# Side-chain replacements in a minibinder against an immunity protein 30 domain

The starting design was a 91-residue helical minibinder that lay with its first and third helices against the target, an Immunity protein 30 domain-containing protein from unclassified Cyanobacteriota. No affinities were measured, and all structures and binding outcomes described here are computed predictions.

Target sequence: MYGLIHFPESFDEKEQLQAFIDVAPKLIVRAPDWTKTLHYRILNDDPSRALYKELLHSSNSESRDVVYQLLKEIAANESPPLSLRAESVLTEDATRG

Starting binder sequence: SLERIRLIRESKKLLRKAAKLRLRILKFYAKDEETEESEKEEKEIIKEAKEVIEELKELIEEIKNSKDPIIKKLYRALANFREEFIVPLSD

Modelled complex:
Amino acid sequence: MYGLIHFPESFDEKEQLQAFIDVAPKLIVRAPDWTKTLHYRILNDDPSRALYKELLHSSNSESRDVVYQLLKEIAANESPPLSLRAESVLTEDATRG
Amino acid sequence: SLERIRLIRESKKLLRKAAKLRLRILKFYAKDEETEESEKEEKEIIKEAKEVIEELKELIEEIKNSKDPIIKKLYRALANFREEFIVPLSD
């Protein structure tokens, strides 16, 4: 364990990301801008992005489909590096990355 | 120094508080109800968010010019939370 935010008492990032995935179908309807903002934060943090990709693979299909659609929109509408980071989450095999 | 140690400790504490607030907001949106309990929770969330944003602004100001590499990383995390919470309040 290393880094500034991963100390035990700060928060459980896996729990936070899992909660976010679980509510994503409702959240994108109720708060689409905030949902997008939170994805930008995840994509801009390499450890969070890797964990998020892993959690999405084991998530229910409804949540995963909603998240993947949003990531496709980010990949299509944003500039590098954000667009490329969104694509990396969408790729099942990190394509040697 | 004692000031450095205090700033790191306060930054980590505020980051934890901000992360808990995010989870509280997520749970609120997950319920998607219009009840008296929901209206009370929304008001409490808005109040807490305004307090957290103010605490973020104050701490960010104290550390924005630090050259300490640990504090610089804390600064970025705090700034990200400040930007993050502005969005839900504008909904």
């Amino acid at each position: 364990m290393y880094g500034l935010i991963h100390f035990p008492e700060s928060f459980d990032e896996k729990e936070q990301l899992q909660a976010f995935i679980d509510v994503a179908p409702k959240l994108i309807v109720r708060a689409p801008d905030w949902t997008k903002t939170l994805h930008y934060r995840i994509l801009n943090d390499d450890p969070s992005r890797a964990l998020y990709k892993e959690l999405l693979h084991s998530s229910n299909s409804e949540s995963r489909d909603v998240v993947y659609q949003l990531l496709k929109e980010i990949a299509a509408n944003e500039s590098p590096p954000l667009s490329l980071r969104a694509e990396s989450v969408l790729t099942e095999d990190a394509t040697r990355g | 120094s004692l000031e450095r140690i205090r700033l790191i400790r306060e930054s980590k504490k505020l980051l934890r508080k901000a992360a808990k607030l995010r989870l509280r907001i997520l749970k609120f949106y997950a319920k998607d109800e219009e009840t008296e309990e929901s209206e009370k929770e929304e008001k409490e969330i808005i109040k807490e968010a305004k307090e957290v944003i103010e605490e973020l602004k104050e701490l960010i100001e104290e550390i924005k010019n630090s050259k300490d590499p640990i504090i610089k990383k804390l600064y970025r995390a705090l700034a990200n939370f400040r930007e993050e919470f502005i969005v839900p309040l504008s909904d």

The binder's first helix ran from the target's Phe7–Phe11 loop across a hydrophobic patch that included Phe20, Val23, Leu27 and Trp34. Its third helix met the target's Trp34, Leu38 and Arg41. Salt bridges joined binder Asp32 to target Arg30 and binder Glu83 to target Arg41. Each mutant was built on and compared with the reference, the best design up to that point, beginning with the starting design.

## The two helices around target Trp34

With alanine in place of binder Arg22 and phenylalanine in place of Leu26, predicted affinity fell far below that of the reference. Both original residues had packed against target Trp34, and Leu26 also against target Phe20. The mutant could not be placed reliably on the target, and this pair alone did not show which replacement was responsible.

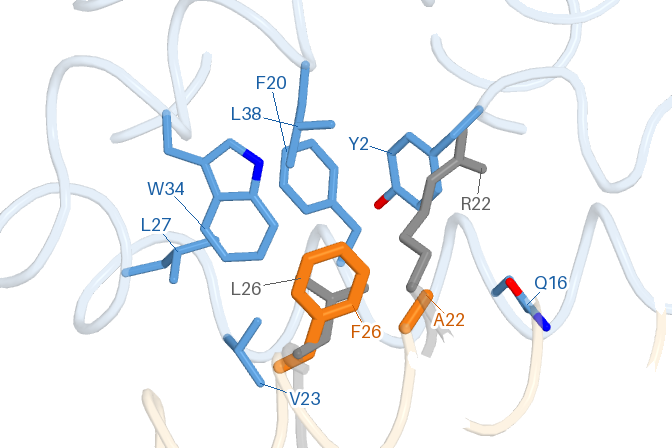
Binder replacements Leu26Phe and Arg22Ala near target Phe20, Trp34 and Leu38, with old side chains in gray, new ones in orange and target residues in blue. Only one of the repeated predictions is pictured each time, with dashes for its possible hydrogen bonds; the text counts only contacts that most of the models share.

Tyrosine in place of binder Glu84 was predicted to be strongly affinity-lowering. The glutamate had lain against target Trp34 and Leu38 and formed a hydrogen bond, involving backbone, with Trp34. No dependable binding mode emerged for the mutant. A bulky, neutral ring may have been a poor substitute for an acid so near target Arg41.

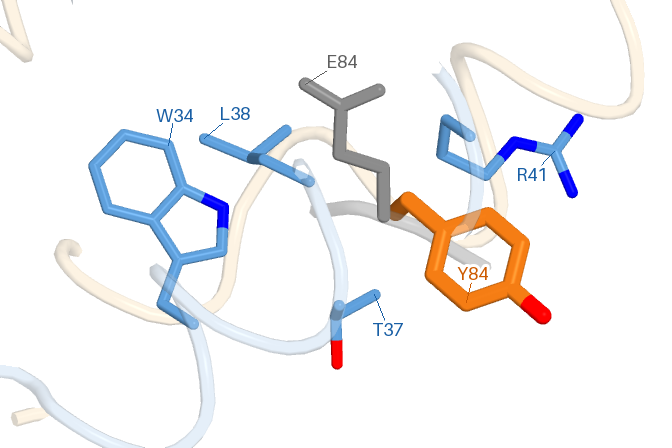
Binder replacement Glu84Tyr with target Trp34, Thr37, Leu38 and Arg41.

Methionine in place of binder Lys12, together with lysine in place of Glu84, was computed to be highly unfavorable for binding. Lys12 had rested on target Phe7, and the mutant's position was too uncertain to assign new contacts. A positive charge near target Arg41 plausibly caused repulsion, although the methionine may also have contributed.

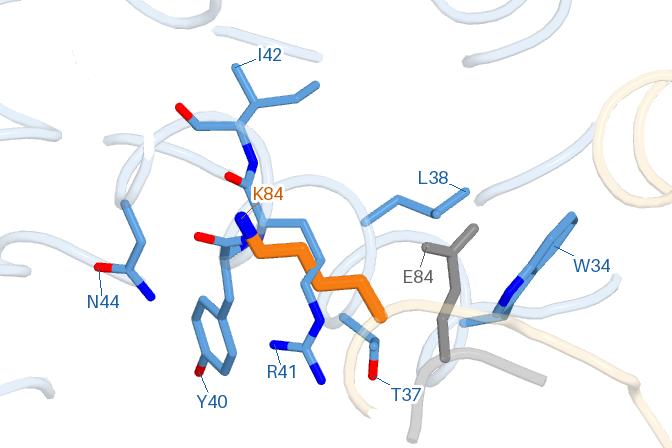
Binder replacement Glu84Lys, laid onto the reference pose, with target Trp34, Leu38 and Arg41.

## The first helix and the adjoining loop

In silico, lysine in place of binder Leu23 and glutamine in place of Asp32 lowered affinity. Lys23 only grazed target Gln16, against which the leucine had packed, and Gln32 kept no consistent contact where the aspartate had paired with target Arg30. The binder shifted, and the backbone hydrogen bond between its Ala19 and target Gln16 disappeared. Lost packing, lost charge pairing or both could have accounted for the decline.

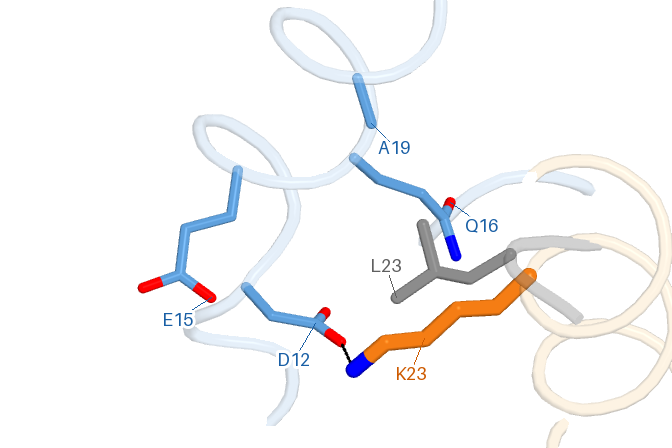
Binder replacement Leu23Lys with target Asp12, Glu15, Gln16 and Ala19.

Phenylalanine in place of binder Leu26, on its own, gave the mutant a large predicted advantage over the reference. Where leucine had reached target Phe20 and Trp34, the ring also engaged target Ala19, Val23, Leu27 and Leu38, apparently filling a hydrophobic pocket that had been only partly occupied. Elsewhere, binder Phe81 gained contact with target Phe11, while binder Tyr29 left target Trp34. This mutant became the reference. Its result also implicated the loss of binder Arg22 in the earlier double mutant that carried the same phenylalanine.

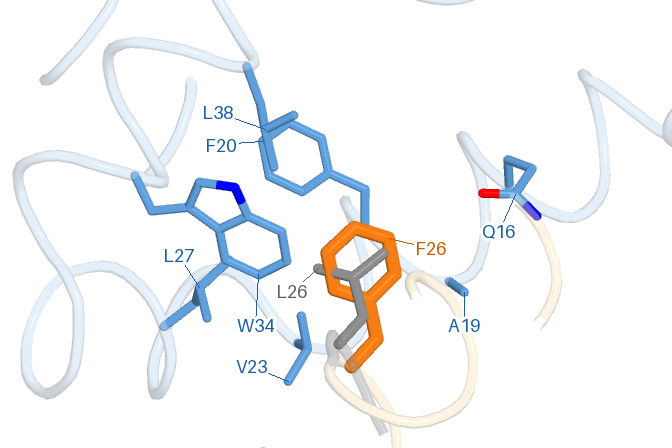
Binder replacement Leu26Phe with target Ala19, Phe20, Val23, Leu27, Trp34 and Leu38.

With proline in place of binder Ile25 and threonine in place of Tyr29, the modelled complex was far less stable. Ile25 had leaned on target Trp34, and Tyr29 on target Leu27 and Arg30. The mutant had no well-defined placement. Proline tends to break helices and threonine has much less reach than tyrosine, so either could have done the damage.

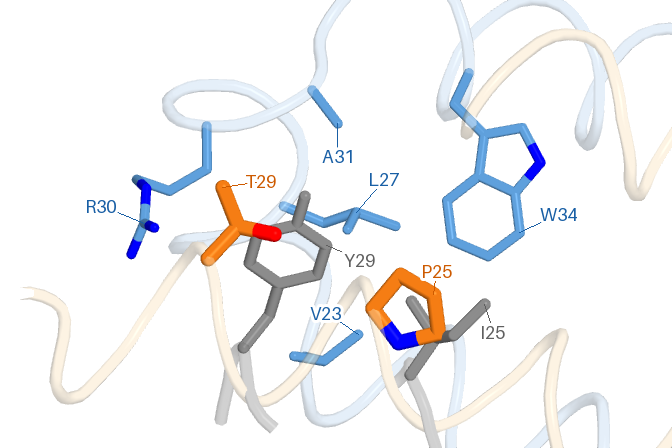
Binder replacements Tyr29Thr and Ile25Pro, laid onto the reference pose, with target Leu27, Arg30 and Trp34.

## The pocket and the third helix

Alanine in place of binder Phe26, with proline in place of Glu84, sharply diminished predicted affinity. The replacements removed both the ring that filled the pocket and an acid that contacted target Trp34, Leu38 and Arg41, leaving no trustworthy model of the complex. An emptied pocket and a distorted third helix were both reasonable explanations.

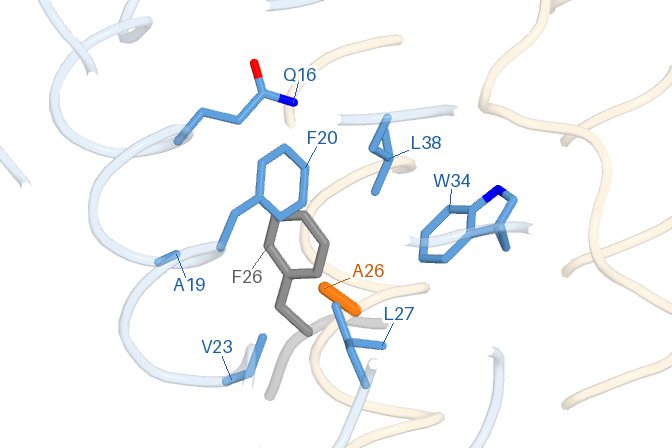
Binder replacement Phe26Ala with target Phe20, Val23, Leu27, Trp34 and Leu38.

The mutant with glutamate in place of binder Lys73 and phenylalanine in place of Pro88 was predicted to be affinity-enhancing. Lys73 had only brushed target His6, whereas Glu73 packed against target Tyr2. Phe88 kept the proline's contact with target Trp34, perhaps offering it a broader surface. Binder Glu84 gained a salt bridge to target Arg41, binder Leu15 reached target Phe7, and binder Asp91 reached target Ala31, while binder Val87 lost target Thr37. Neither replacement could be credited separately, and both were carried into the new reference.

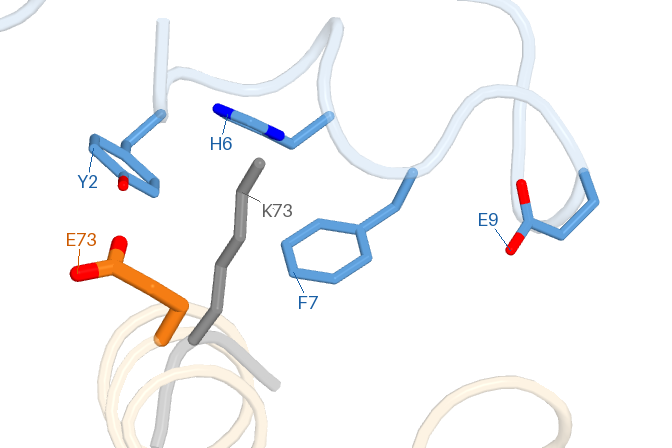
Binder replacement Lys73Glu with target Tyr2, His6, Phe7 and Glu9.

## The hydrophobic patch and its rim

Tyrosine in place of binder Arg16, combined with isoleucine in place of Phe26, was unfavorable for predicted binding. Tyr16 packed on target Phe7 rather than Ser10, and Ile26 retained only target Trp34 among the ring's partners. Binder Arg22 and Tyr29 found additional contacts, but the links from binder Lys12, Leu15 and Ala19 to target Glu9, Phe7 and Gln16, respectively, were lost. An underfilled pocket seemed the likeliest cause, though it was not isolated.

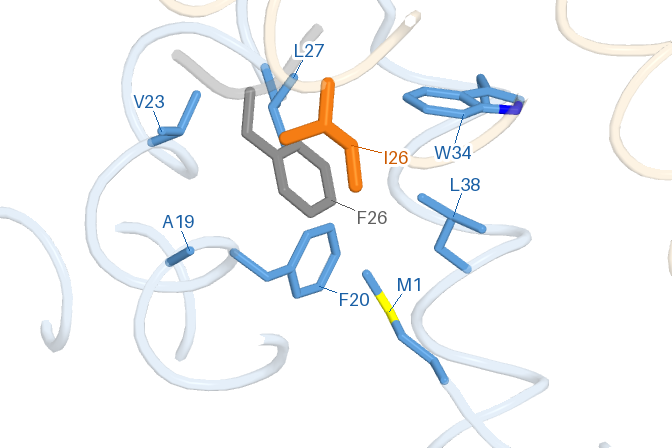
Binder replacement Phe26Ile with target Phe20, Val23, Leu27, Trp34 and Leu38.

In silico, histidine in place of binder Tyr29 greatly lowered affinity. The tyrosine had covered target Leu27 and Arg30, and the mutant did not settle convincingly on the target. Histidine is smaller and more polar, so this result, consistent with the threonine-containing mutant, suggested that the pocket's rim needed a large, fairly hydrophobic side chain.

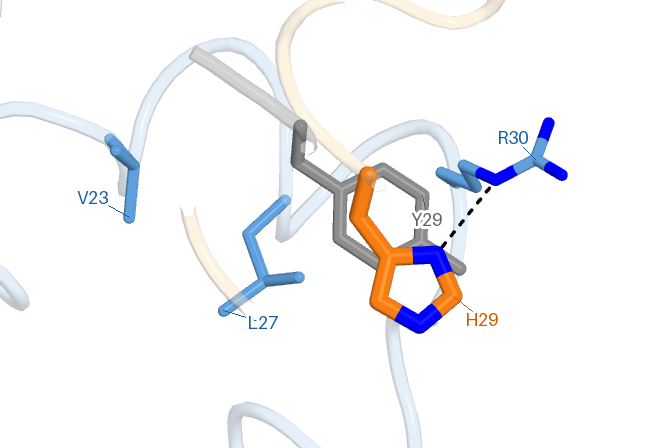
Binder replacement Tyr29His with target Val23, Leu27 and Arg30.

Tyrosine in place of binder Asp32 and asparagine in place of Asp91 produced a near tie with the reference in predicted binding. Tyr32 packed against target Arg30 but gave up the salt bridge to it and a contact with target Lys26. Asn91 preserved the contacts with target Ala31, Asp33 and Trp34, and exchanged a like-charge approach to Asp33 for a hydrogen bond. Binder Lys27 also paired with target Glu15. Gains and losses may have cancelled, and the reference was kept.

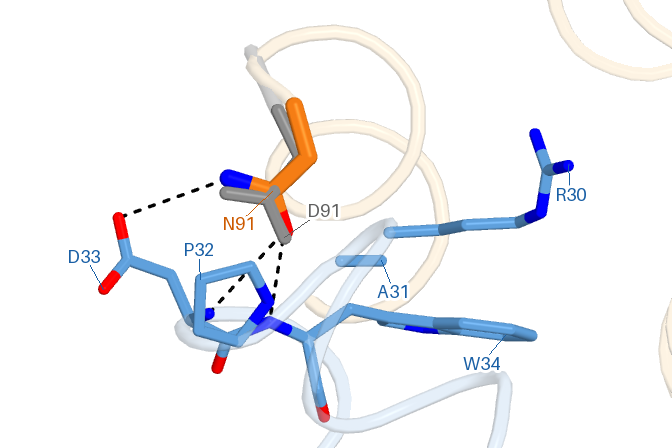
Binder replacement Asp91Asn with target Ala31, Pro32, Asp33 and Trp34.

With tyrosine in place of binder Ile25, the complex was predicted to be less stable. Both side chains packed against target Trp34, so the contacts did not explain the difference. The larger ring found no additional partner.

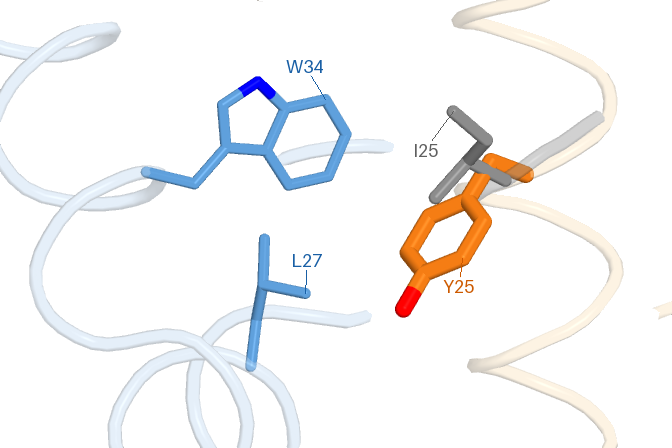
Binder replacement Ile25Tyr with target Leu27 and Trp34.

## Along the first helix and the target's N-terminal region

With arginine in place of binder Ile5 and isoleucine in place of Leu15, predicted affinity was essentially retained. Position 5 had no lasting contact with the target in either form. Ile15 added target Ser10 and Phe11 to the existing Phe7 contact, but the wider footprint brought no evident benefit, and the replacements were not adopted.

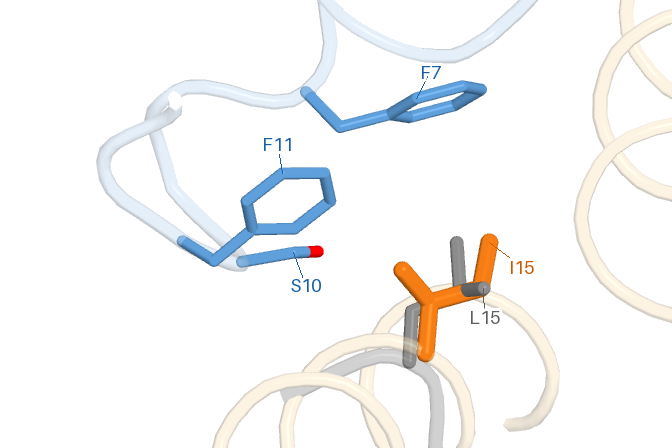
Binder replacement Leu15Ile with target Phe7, Ser10 and Phe11.

Glycine in place of binder Arg22, with methionine in place of Phe26, was classed by the predictions as severely affinity-lowering. Arg22 had hydrogen-bonded to target Gln16 and packed against target Trp34, and the mutant's placement was unresolved. Glycine offers neither interaction and weakens helices, while flexible methionine may have filled the pocket less well than a ring. The two effects could not be separated.

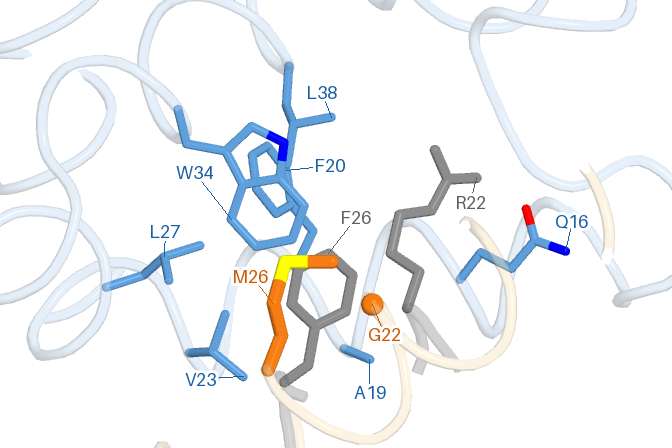
Binder replacements Phe26Met and Arg22Gly with target Gln16, Phe20, Trp34 and Leu38.

Lysine in place of binder Arg76 and methionine in place of Phe81 had no appreciable effect on computed binding. A marginal contact between Arg76 and target Tyr2 vanished, and Met81 packed against target Leu4 instead of Phe11. The salt bridge from binder Lys12 to target Glu9 was also lost. This edge appeared to tolerate trading one hydrophobic contact for another, and the reference stood.

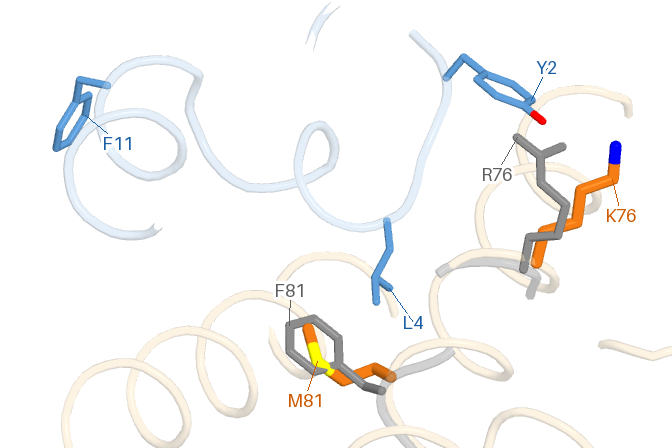
Binder replacements Phe81Met and Arg76Lys with target Tyr2, Leu4 and Phe11.

In silico, isoleucine in place of binder Ala30 left affinity about the same. Both residues packed against target Val23 and made a backbone hydrogen bond with target Lys26. The extra bulk seemed to be accommodated without reaching anything new, and the alanine was retained.

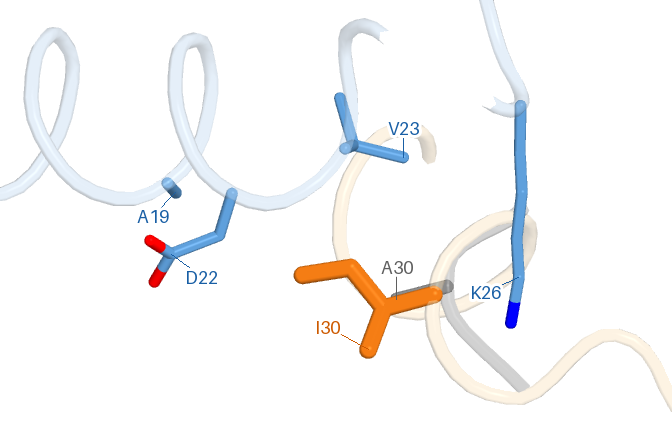
Binder replacement Ala30Ile with target Ala19, Asp22, Val23 and Lys26.

## The resulting interface

The best design carried phenylalanine in place of Leu26, glutamate in place of Lys73 and phenylalanine in place of Pro88. It was predicted to bind far better than the starting design, with a confidently modelled interface.

Final binder sequence: SLERIRLIRESKKLLRKAAKLRLRIFKFYAKDEETEESEKEEKEIIKEAKEVIEELKELIEEIKNSKDPIIKELYRALANFREEFIVFLSD

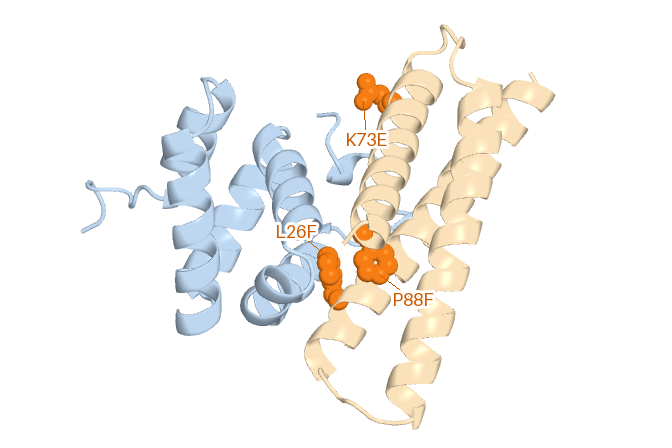
The whole final complex, with the target in pale blue, the binder in pale orange and side chains that differ from the start as orange spheres.

The predictions favored, above all, an aromatic ring at binder position 26, filling the pocket formed by target Ala19, Phe20, Val23, Leu27, Trp34 and Leu38. Around it they favored binder Arg22 spanning target Gln16 and Trp34, a compact hydrophobic Ile25 against that tryptophan, and Tyr29 over target Leu27 and Arg30. On the third helix they favored an acid at position 84, which joined Glu83 in pairing with target Arg41, and the combination of Glu73 and Phe88 against target Tyr2 and Trp34.

Binder positions 5, 15, 30, 76, 81 and 91 appeared more permissive, and the salt bridge from position 32 could be given up in one paired replacement. The predictions argued against tyrosine at 25 or 84 and histidine at 29. With the caution due to paired replacements, they also disfavored removing the side chain of Arg22, non-aromatic residues at 26, lysine at 23 or 84, and proline at 25 or 84.